User: The target is the bacterial flagellar secretion chaperone FliS: MMNNPYLEIMVANANPVRLVIMLYEKAINCLENALEIGDTEDFDMQRSKYEEMGRALEIISVLDAILDMEKGGEIAKNLREIYRSLTDELTYQMLKEDKERLEKVVKILKNLKSAWEEVERIHYGKAQKVAPGV

The starting binder is a nanobody: QVQLVETGGGLVQPGGSLKLSCAASGSISSINAVGWYRQAPGKQRELVATMILGRFILSEDSVKGRFTISRDNAKNTVYLQMNSLKPEDTAVYYCNANNLMNYPPNYWGQGTQVTVSS

Predicted structure:
């Protein structure tokens, strides 16, 4: 008879939205690192900056690839359009740097992350952070 | 319907190695993220490492360089090679297969205990 209610809650706490939020966090961190490096004549610093931007590009491509276009409807379509616009912008940033435009990319990602955090709160709210049992 | 079964846990000394296996009852190649979480006593479950789209690895900083995730699609199995184990790695390790933005599916195994102590 005895169900372990902490195990049931623990299983539910590893929500799928959390991984998406972590992908956004890593992409934002990469772009913020690139912004912190900034405009430089140091070849090693310039390489590091483009490596950070390349990592963010890879993460955005993963976010695009995991969209469910069949079940996601208009939201998935809109997200794909946004992701591809961000990818295009970051590709241009590797050719022609523009701090203000890169800051806008970071802001867009932060706004999207906040929207996913709201989804997480609604679907996985505080009732799902009970300590583990087994 | 996919069932996940973890094996390979046990007791190991600090500095030792273990290899965890997660065998799936069906194909996991179309599931966006397949990987490992762990939960230590009194702590929340945390990501250890997951492989997204069969190629992109997202892992906890504390295990980078020590733990390696891999998969064998023909066997529907995901592995976690754990090297240089520390007492703080003591936890129940869970396999997870998760389509991320497309809820569901979200499959969990029952977990396997890893204990690192002298």
């Amino acid at each position: 008879m005895m169900n372990n209610p902490y195990l049931e809650i623990m299983v539910a706490n590893a929500n799928p939205v959390r991984l998406v939020i972590m992908l956004y966090e890593k992409a934002i961190n990469c772009l913020e690192n690139a912004l912190e490096i900034g405009d430089t004549e140091d070849f090693d610093m310039q390489r590091s900056k483009y490596e950070e931007m390349g990592r963010a590009l890879e993460i955005i491509s993963v976010l695009d690839a995991i969209l469910d276009m069949e079940k996601g409807g208009e939201i998935a379509k809109n997200l794909r359009e946004i992701y591809r616009s961000l990818t295009d912008e970051l590709t241009y940033q590797m050719l022609k740097e523009d701090k203000e435009r890169l800051e806008k990319v970071v802001k867009i990602l932060k706004n999207l992350k906040s929207a996913w955090e709201e989804v997480e709160r609604i679907h996985y709210g505080k009732a799902q952070k009970v300590a583990p049992g087994v | 319907q996919v069932q996940l079964v973890e094996t390979g846990g046990g007791l190991v000394q600090p500095g030792g190695s273990l290899k965890l296996s997660c065998a799936a009852s069906g194909s996991i190649s179309s599931i966006n993220a397949v990987g490992w979480y762990r939960q230590a006593p009194g702590k929340q479950r945390e990501l250890v490492a997951t492989m997204i789209l069969g190629r992109f690895i997202l892992s906890e900083d504390s295990v980078k360089g020590r733990f390696t995730i891999s998969r064998d699609n023909a066997k529907n199995t995901v592995y976690l090679q754990m090297n240089s184990l520390k007492p703080e790695d003591t936890a129940v390790y869970y396999c997870n297969a998760n389509n991320l933005m497309n809820y569901p599916p979200n499959y969990w195994g029952q977990g396997t205990q890893v204990t690192v102590s002298s």

Where does it sit?

Expert: It lies against a mostly helical, hydrophobic surface. The binder's CDR2 covers target L19, M22, L23 and V62, its CDR3 reaches target P16, V20, I66 and W116, and its framework meets target A14. Every structure and effect described here comes from computation, and none is measured. Numbering runs sequentially along each chain and follows no antibody scheme. Each variant is compared with the working design, the best one so far.

User: Is editing the binder with V34→M and Y103→F harmful or helpful?

Expert: Very helpful, according to the prediction. In CDR3, Y103 has no lasting contact, whereas F103 packs against target V17, W116 and V119. Shedding the hydroxyl plausibly lets the ring settle into this nonpolar patch. Position 34, in CDR1, has no stable contact either way. The pose also shifts, and binder N32 and N102 lose packing on target I66 and D68, so neither edit can take sole credit. Both enter the working design.

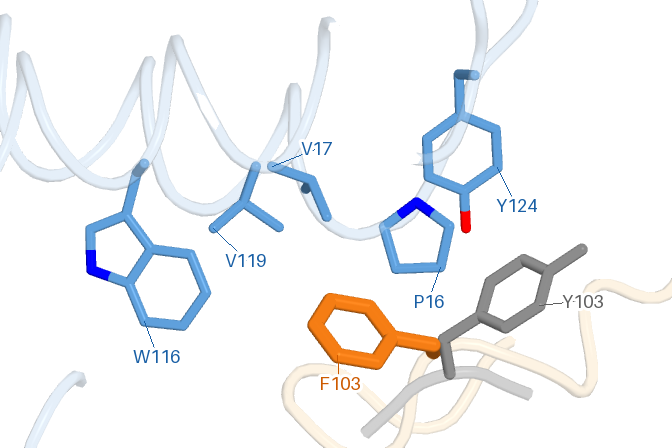
Y103→F near target V17, W116 and V119, with the old side chain gray, the new one orange and target residues blue. Throughout, dashed lines are the polar contacts of just the one model drawn; the description keeps to bonds found in a majority of the models.

User: Might the variant with L58→F and N96→P be expected to bind more poorly?

Expert: Yes, much poorer binding is expected. Binder L58, in CDR2, rests on target M22 and K26, while N96, in CDR3, makes no regular contact. The variant has no reliable pose. A ring may crowd position 58, or proline may distort the base of CDR3.

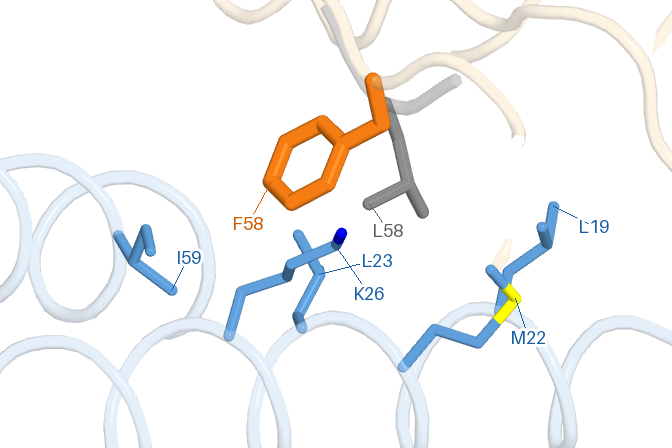
L58→F overlaid on the working design's pose, near target M22, L23 and K26.

User: Say whether L53→I with L100→E hurts or helps binding.

Expert: It hurts badly in the prediction, and the placement becomes uncertain. In the working design, CDR2's L53 contacts target V62 and I66, and CDR3's L100 contacts target P16, L19 and I66. Burying a charge among those nonpolar residues is the likelier problem, though the two edits are not separated.

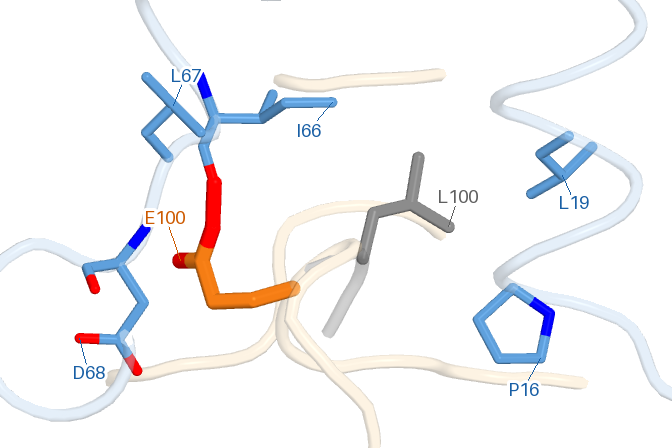
L100→E near target P16, L19 and I66.

User: Does L58→Q with N98→W weaken binding?

Expert: Yes, it is predicted to weaken it greatly. Binder L58 normally meets target M22 and K26, and N98, in CDR3, sits against target P16. With no dependable pose for the variant, I can only suggest that glutamine is too polar or tryptophan too large.

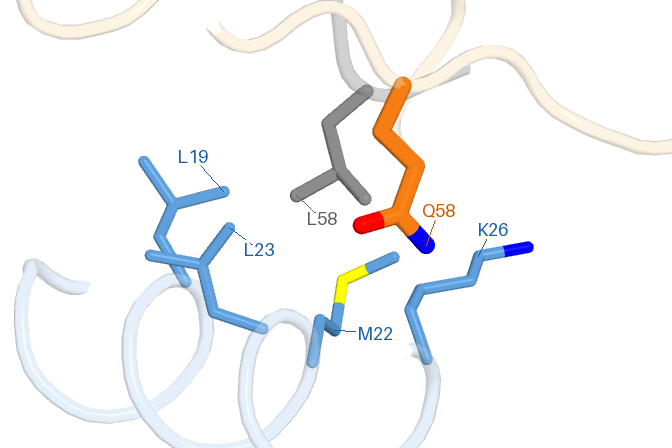
L58→Q overlaid on the working design's pose, near target M22, L23 and K26.

User: Is N98→Q alone harmful or helpful?

Expert: Harmful, the model suggests. Both side chains pack on target P16, so the contacts do not explain the drop. Glutamine keeps the amide but adds a carbon, which may suit a snug space less well.

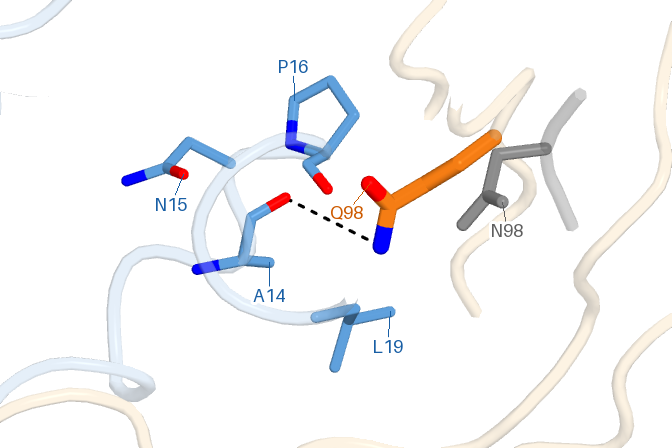
N98→Q near target P16 and L19.

User: Might the variant with R55→K and F103→V bind more poorly?

Expert: Yes, it is expected to bind far more poorly, and it finds no convincing pose. Binder R55, in CDR2, only grazes target E58, S61 and V62, while F103 lies against target V17, W116 and V119. Valine probably cannot cover that patch as a ring does, but the lysine may contribute too.

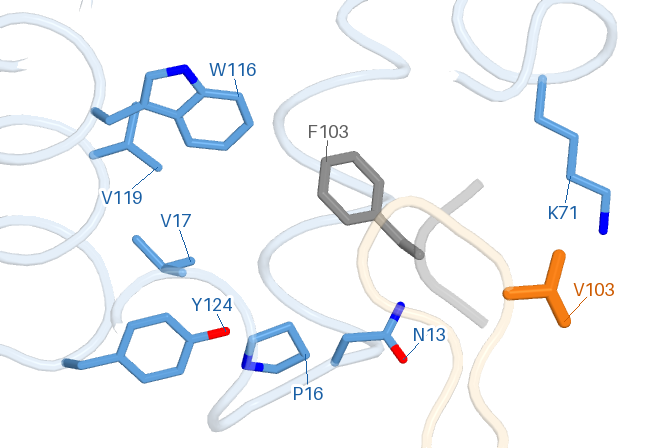
F103→V near target V17, W116 and V119.

User: Say whether R55→N hurts or helps.

Expert: It hurts predicted binding. The arginine's light touch on target E58, S61 and V62 disappears with the shorter, neutral asparagine. Reach or a positive charge near target E58 may matter even at this edge of the interface.

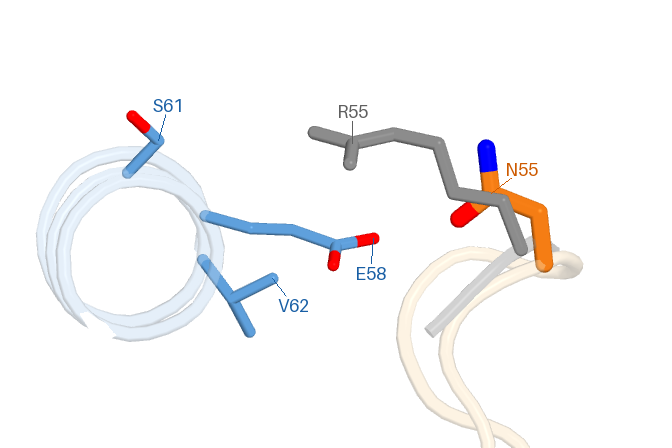
R55→N near target E58, S61 and V62.

User: Does N102→R weaken binding?

Expert: No, it is predicted to strengthen it. In CDR3, N102 hydrogen-bonds to target D68. Arginine forms a salt bridge with that residue and also packs against target K71. Pairing opposite charges, with a longer side chain to lie along the surface, likely explains the gain. R102 joins the working design.

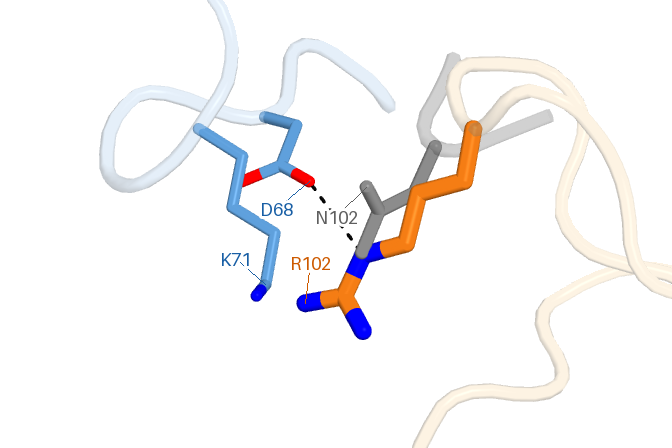
N102→R near target D68 and K71.

User: Is I52→L with L58→W harmful or helpful?

Expert: Very harmful, going by the prediction. Both CDR2 residues touch target L23 in the working design, and L58 also reaches target K26. The variant cannot be placed with confidence. Both edits stay hydrophobic, so shape is the suspect, particularly the bulk of tryptophan.

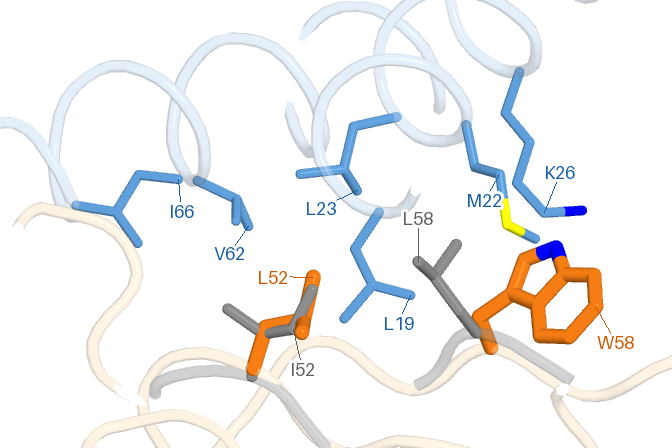
I52→L and L58→W overlaid on the working design's pose, near target M22, L23 and K26.

User: Might the variant with F56→L and P104→G be expected to bind more poorly?

Expert: Yes, far poorer binding is expected. In CDR2, F56 spans target L23, E58, I59 and V62, and leucine keeps all but E58. In CDR3, P104 brushes target Y124, a contact glycine loses. Binder N32, I52 and R55 gain contacts with target I66, V62 and S61 respectively, but these do not compensate. The cost may come from the lost ring surface, a floppier CDR3, or both.

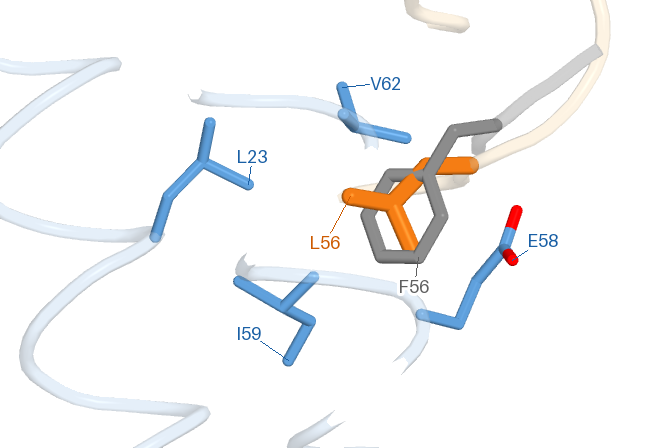
F56→L near target L23, E58, I59 and V62.

User: Say whether N32→T with P104→L hurts or helps.

Expert: It hurts a great deal in the model. Binder position 32, in CDR1, skims target I66 with either residue, while L104 loses the faint contact with target Y124. Binder Q44 also loses its hydrogen bond to target N13, and binder M101 its packing on target V20. Both variants that replace P104 fare badly, so proline may hold the loop in shape, though neither tests it alone.

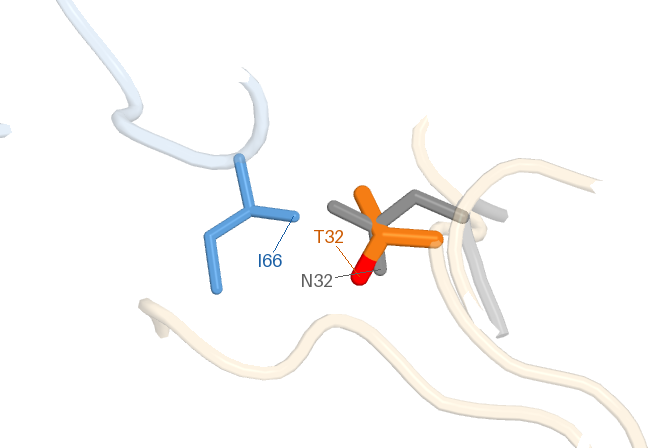
N32→T near target I66.

User: Does L53→W with R102→D weaken binding?

Expert: Yes, predicted binding falls sharply, and no trustworthy pose emerges. Binder L53 sits on target V62, A65 and I66, where tryptophan may be too big. Aspartate at 102 would replace the salt bridge to target D68 with two negative charges side by side. Either could be responsible.

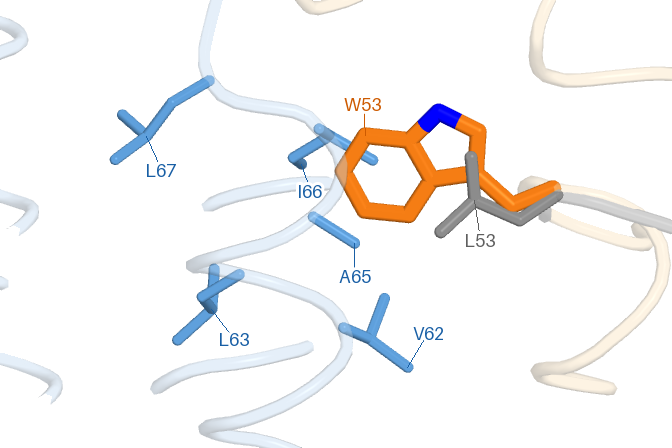
L53→W overlaid on the working design's pose, near target V62, A65 and I66.

User: Is N98→D harmful or helpful?

Expert: Very harmful, the prediction says. Binder N98 packs on target P16, and with aspartate the model no longer settles on a pose. The two side chains are nearly the same size, so a poorly tolerated charge is the likely cause. Together with the glutamine result, this suggests the position prefers something both short and neutral.

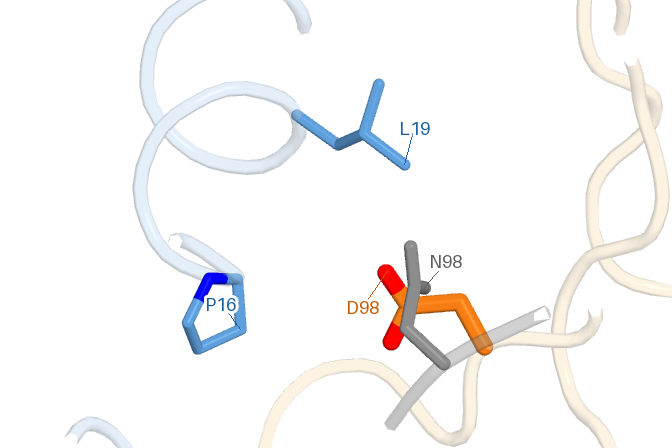
N98→D near target P16 and L19.

User: Might the variant with R102→N and F103→P bind more poorly?

Expert: Yes, poorer binding is expected. Binder N102 only brushes target D68 and K71, without a salt bridge. Position 103 trades the ring's contact, here with target H123, for proline packing on target P16. Binder L58 gains target L19, but binder Q44, M101 and N106 lose contacts with target N13, V20 and P16 respectively. Undoing the helpful arginine probably accounts for some of the loss.

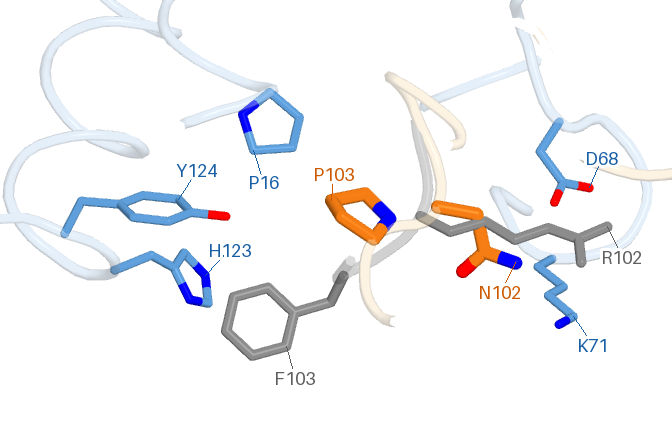
R102→N and F103→P near target P16, D68, K71 and H123.

User: Say whether L53→V with P105→L hurts or helps.

Expert: It helps predicted binding. Binder L53 touches target V62, A65 and I66, while valine keeps only V62, which binder I52 now reaches as well. Position 105, in CDR3, has no persistent contact before or after, and binder N106 loses a hydrogen bond to the backbone of target A14. The contacts do not readily explain the gain, although CDR2 may seat better or CDR3 may relax. Both edits pass into the working design.

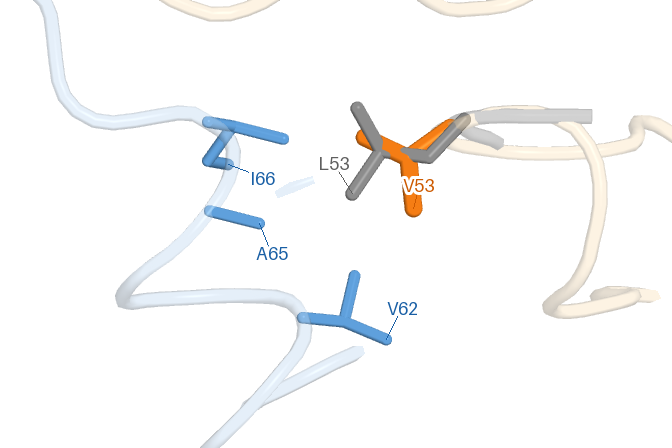
L53→V near target V62, A65 and I66.

User: Does L100→Y with R102→G weaken binding?

Expert: Yes, severely in the prediction, leaving the pose unresolved. Binder L100 fits among target P16, L19 and I66, where tyrosine may be too bulky or polar. Binder R102 now packs on target D68 and K71, close to the lysine's like charge, and glycine would remove that side chain entirely. The two effects cannot be told apart.

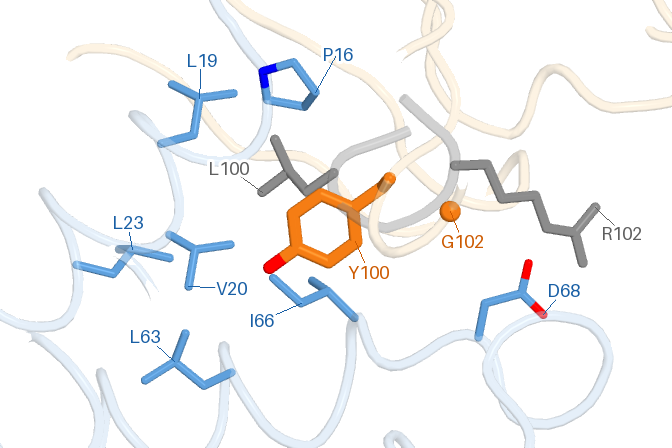
L100→Y and R102→G near target P16, L19, I66 and D68.

User: Is L58→H with F103→Y harmful or helpful?

Expert: Strongly harmful, as modelled. Binder position 58 moves from target L23 and K26 to M22 and K26. Tyrosine at 103 gives up target V17, W116, V119 and H123 and meets Y124 instead. Binder L47 also loses target L19 and M22, and binder F56 loses target E58. This echoes the starting tyrosine's failure to engage the nonpolar patch, though histidine may share the blame.

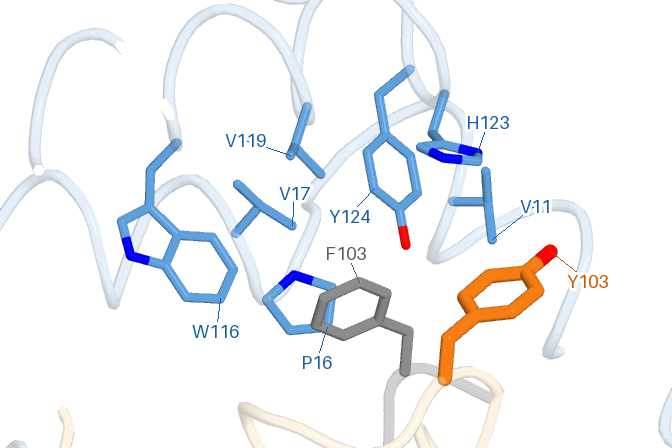
F103→Y near target V17, W116, V119, H123 and Y124.

User: Might the variant with T50→V and F56→N be expected to bind more poorly?

Expert: Yes, much poorer binding is expected, with no credible pose. In CDR2, T50 contacts target L19, and F56 covers target L23, E58, I59 and V62. Valine is close to threonine in shape, so putting a small polar amide in place of the ring seems the more damaging edit, though it is not tested alone.

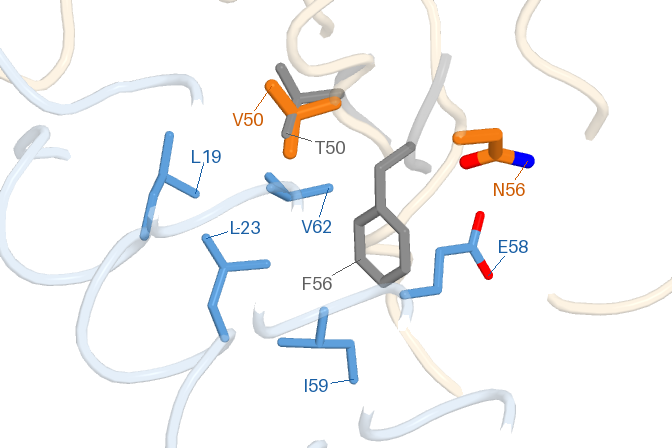
T50→V and F56→N overlaid on the working design's pose, near target L19, L23, I59 and V62.

User: Which design comes out best overall?

Expert: The one carrying V34→M, L53→V, N102→R, Y103→F and P105→L. It is predicted to bind far better than the start, with a confidently modelled interface.

Its sequence is: QVQLVETGGGLVQPGGSLKLSCAASGSISSINAMGWYRQAPGKQRELVATMIVGRFILSEDSVKGRFTISRDNAKNTVYLQMNSLKPEDTAVYYCNANNLMRFPLNYWGQGTQVTVSS

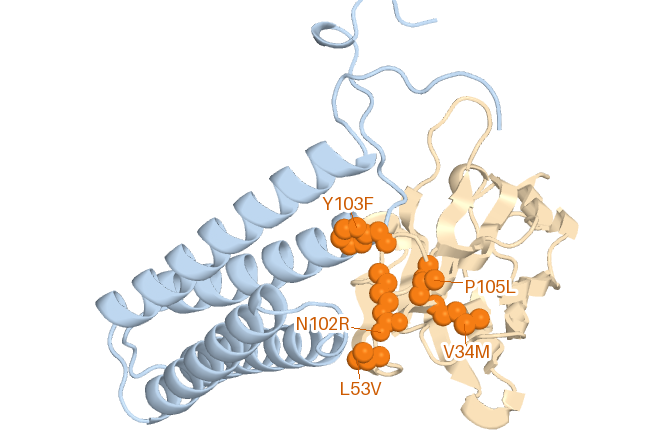
The whole final complex, with the target pale blue, the binder pale orange and side chains that differ from the start as orange spheres.

User: What does this target want from a binder?

Expert: The predictions favor closely fitted hydrophobic side chains. In CDR3, binder L100 and M101 cover target P16, L19, V20, I66, L67 and W116, while F103 offers a ring without a hydroxyl to target V17, W116, V119 and H123. In CDR2, they favor aromatic F56 and aliphatic I52, V53 and L58 across target L23, K26, I59 and V62. Framework residues Y37, R45 and W108 rest on target A14, and framework L47 on target L19 and M22.

Single edits give the clearest guidance: arginine at binder 102 beside target D68, arginine over asparagine at 55 near target E58 and S61, and short, neutral asparagine at 98 against target P16.

The predictions argue against extra length or negative charge at binder 98. More tentatively, since these come from paired edits, they disfavor acidic residues at 100 or 102, bulky rings at 53, 58 or 100, polar residues at 56 or 58, smaller side chains in place of F56 or F103, and replacing P104.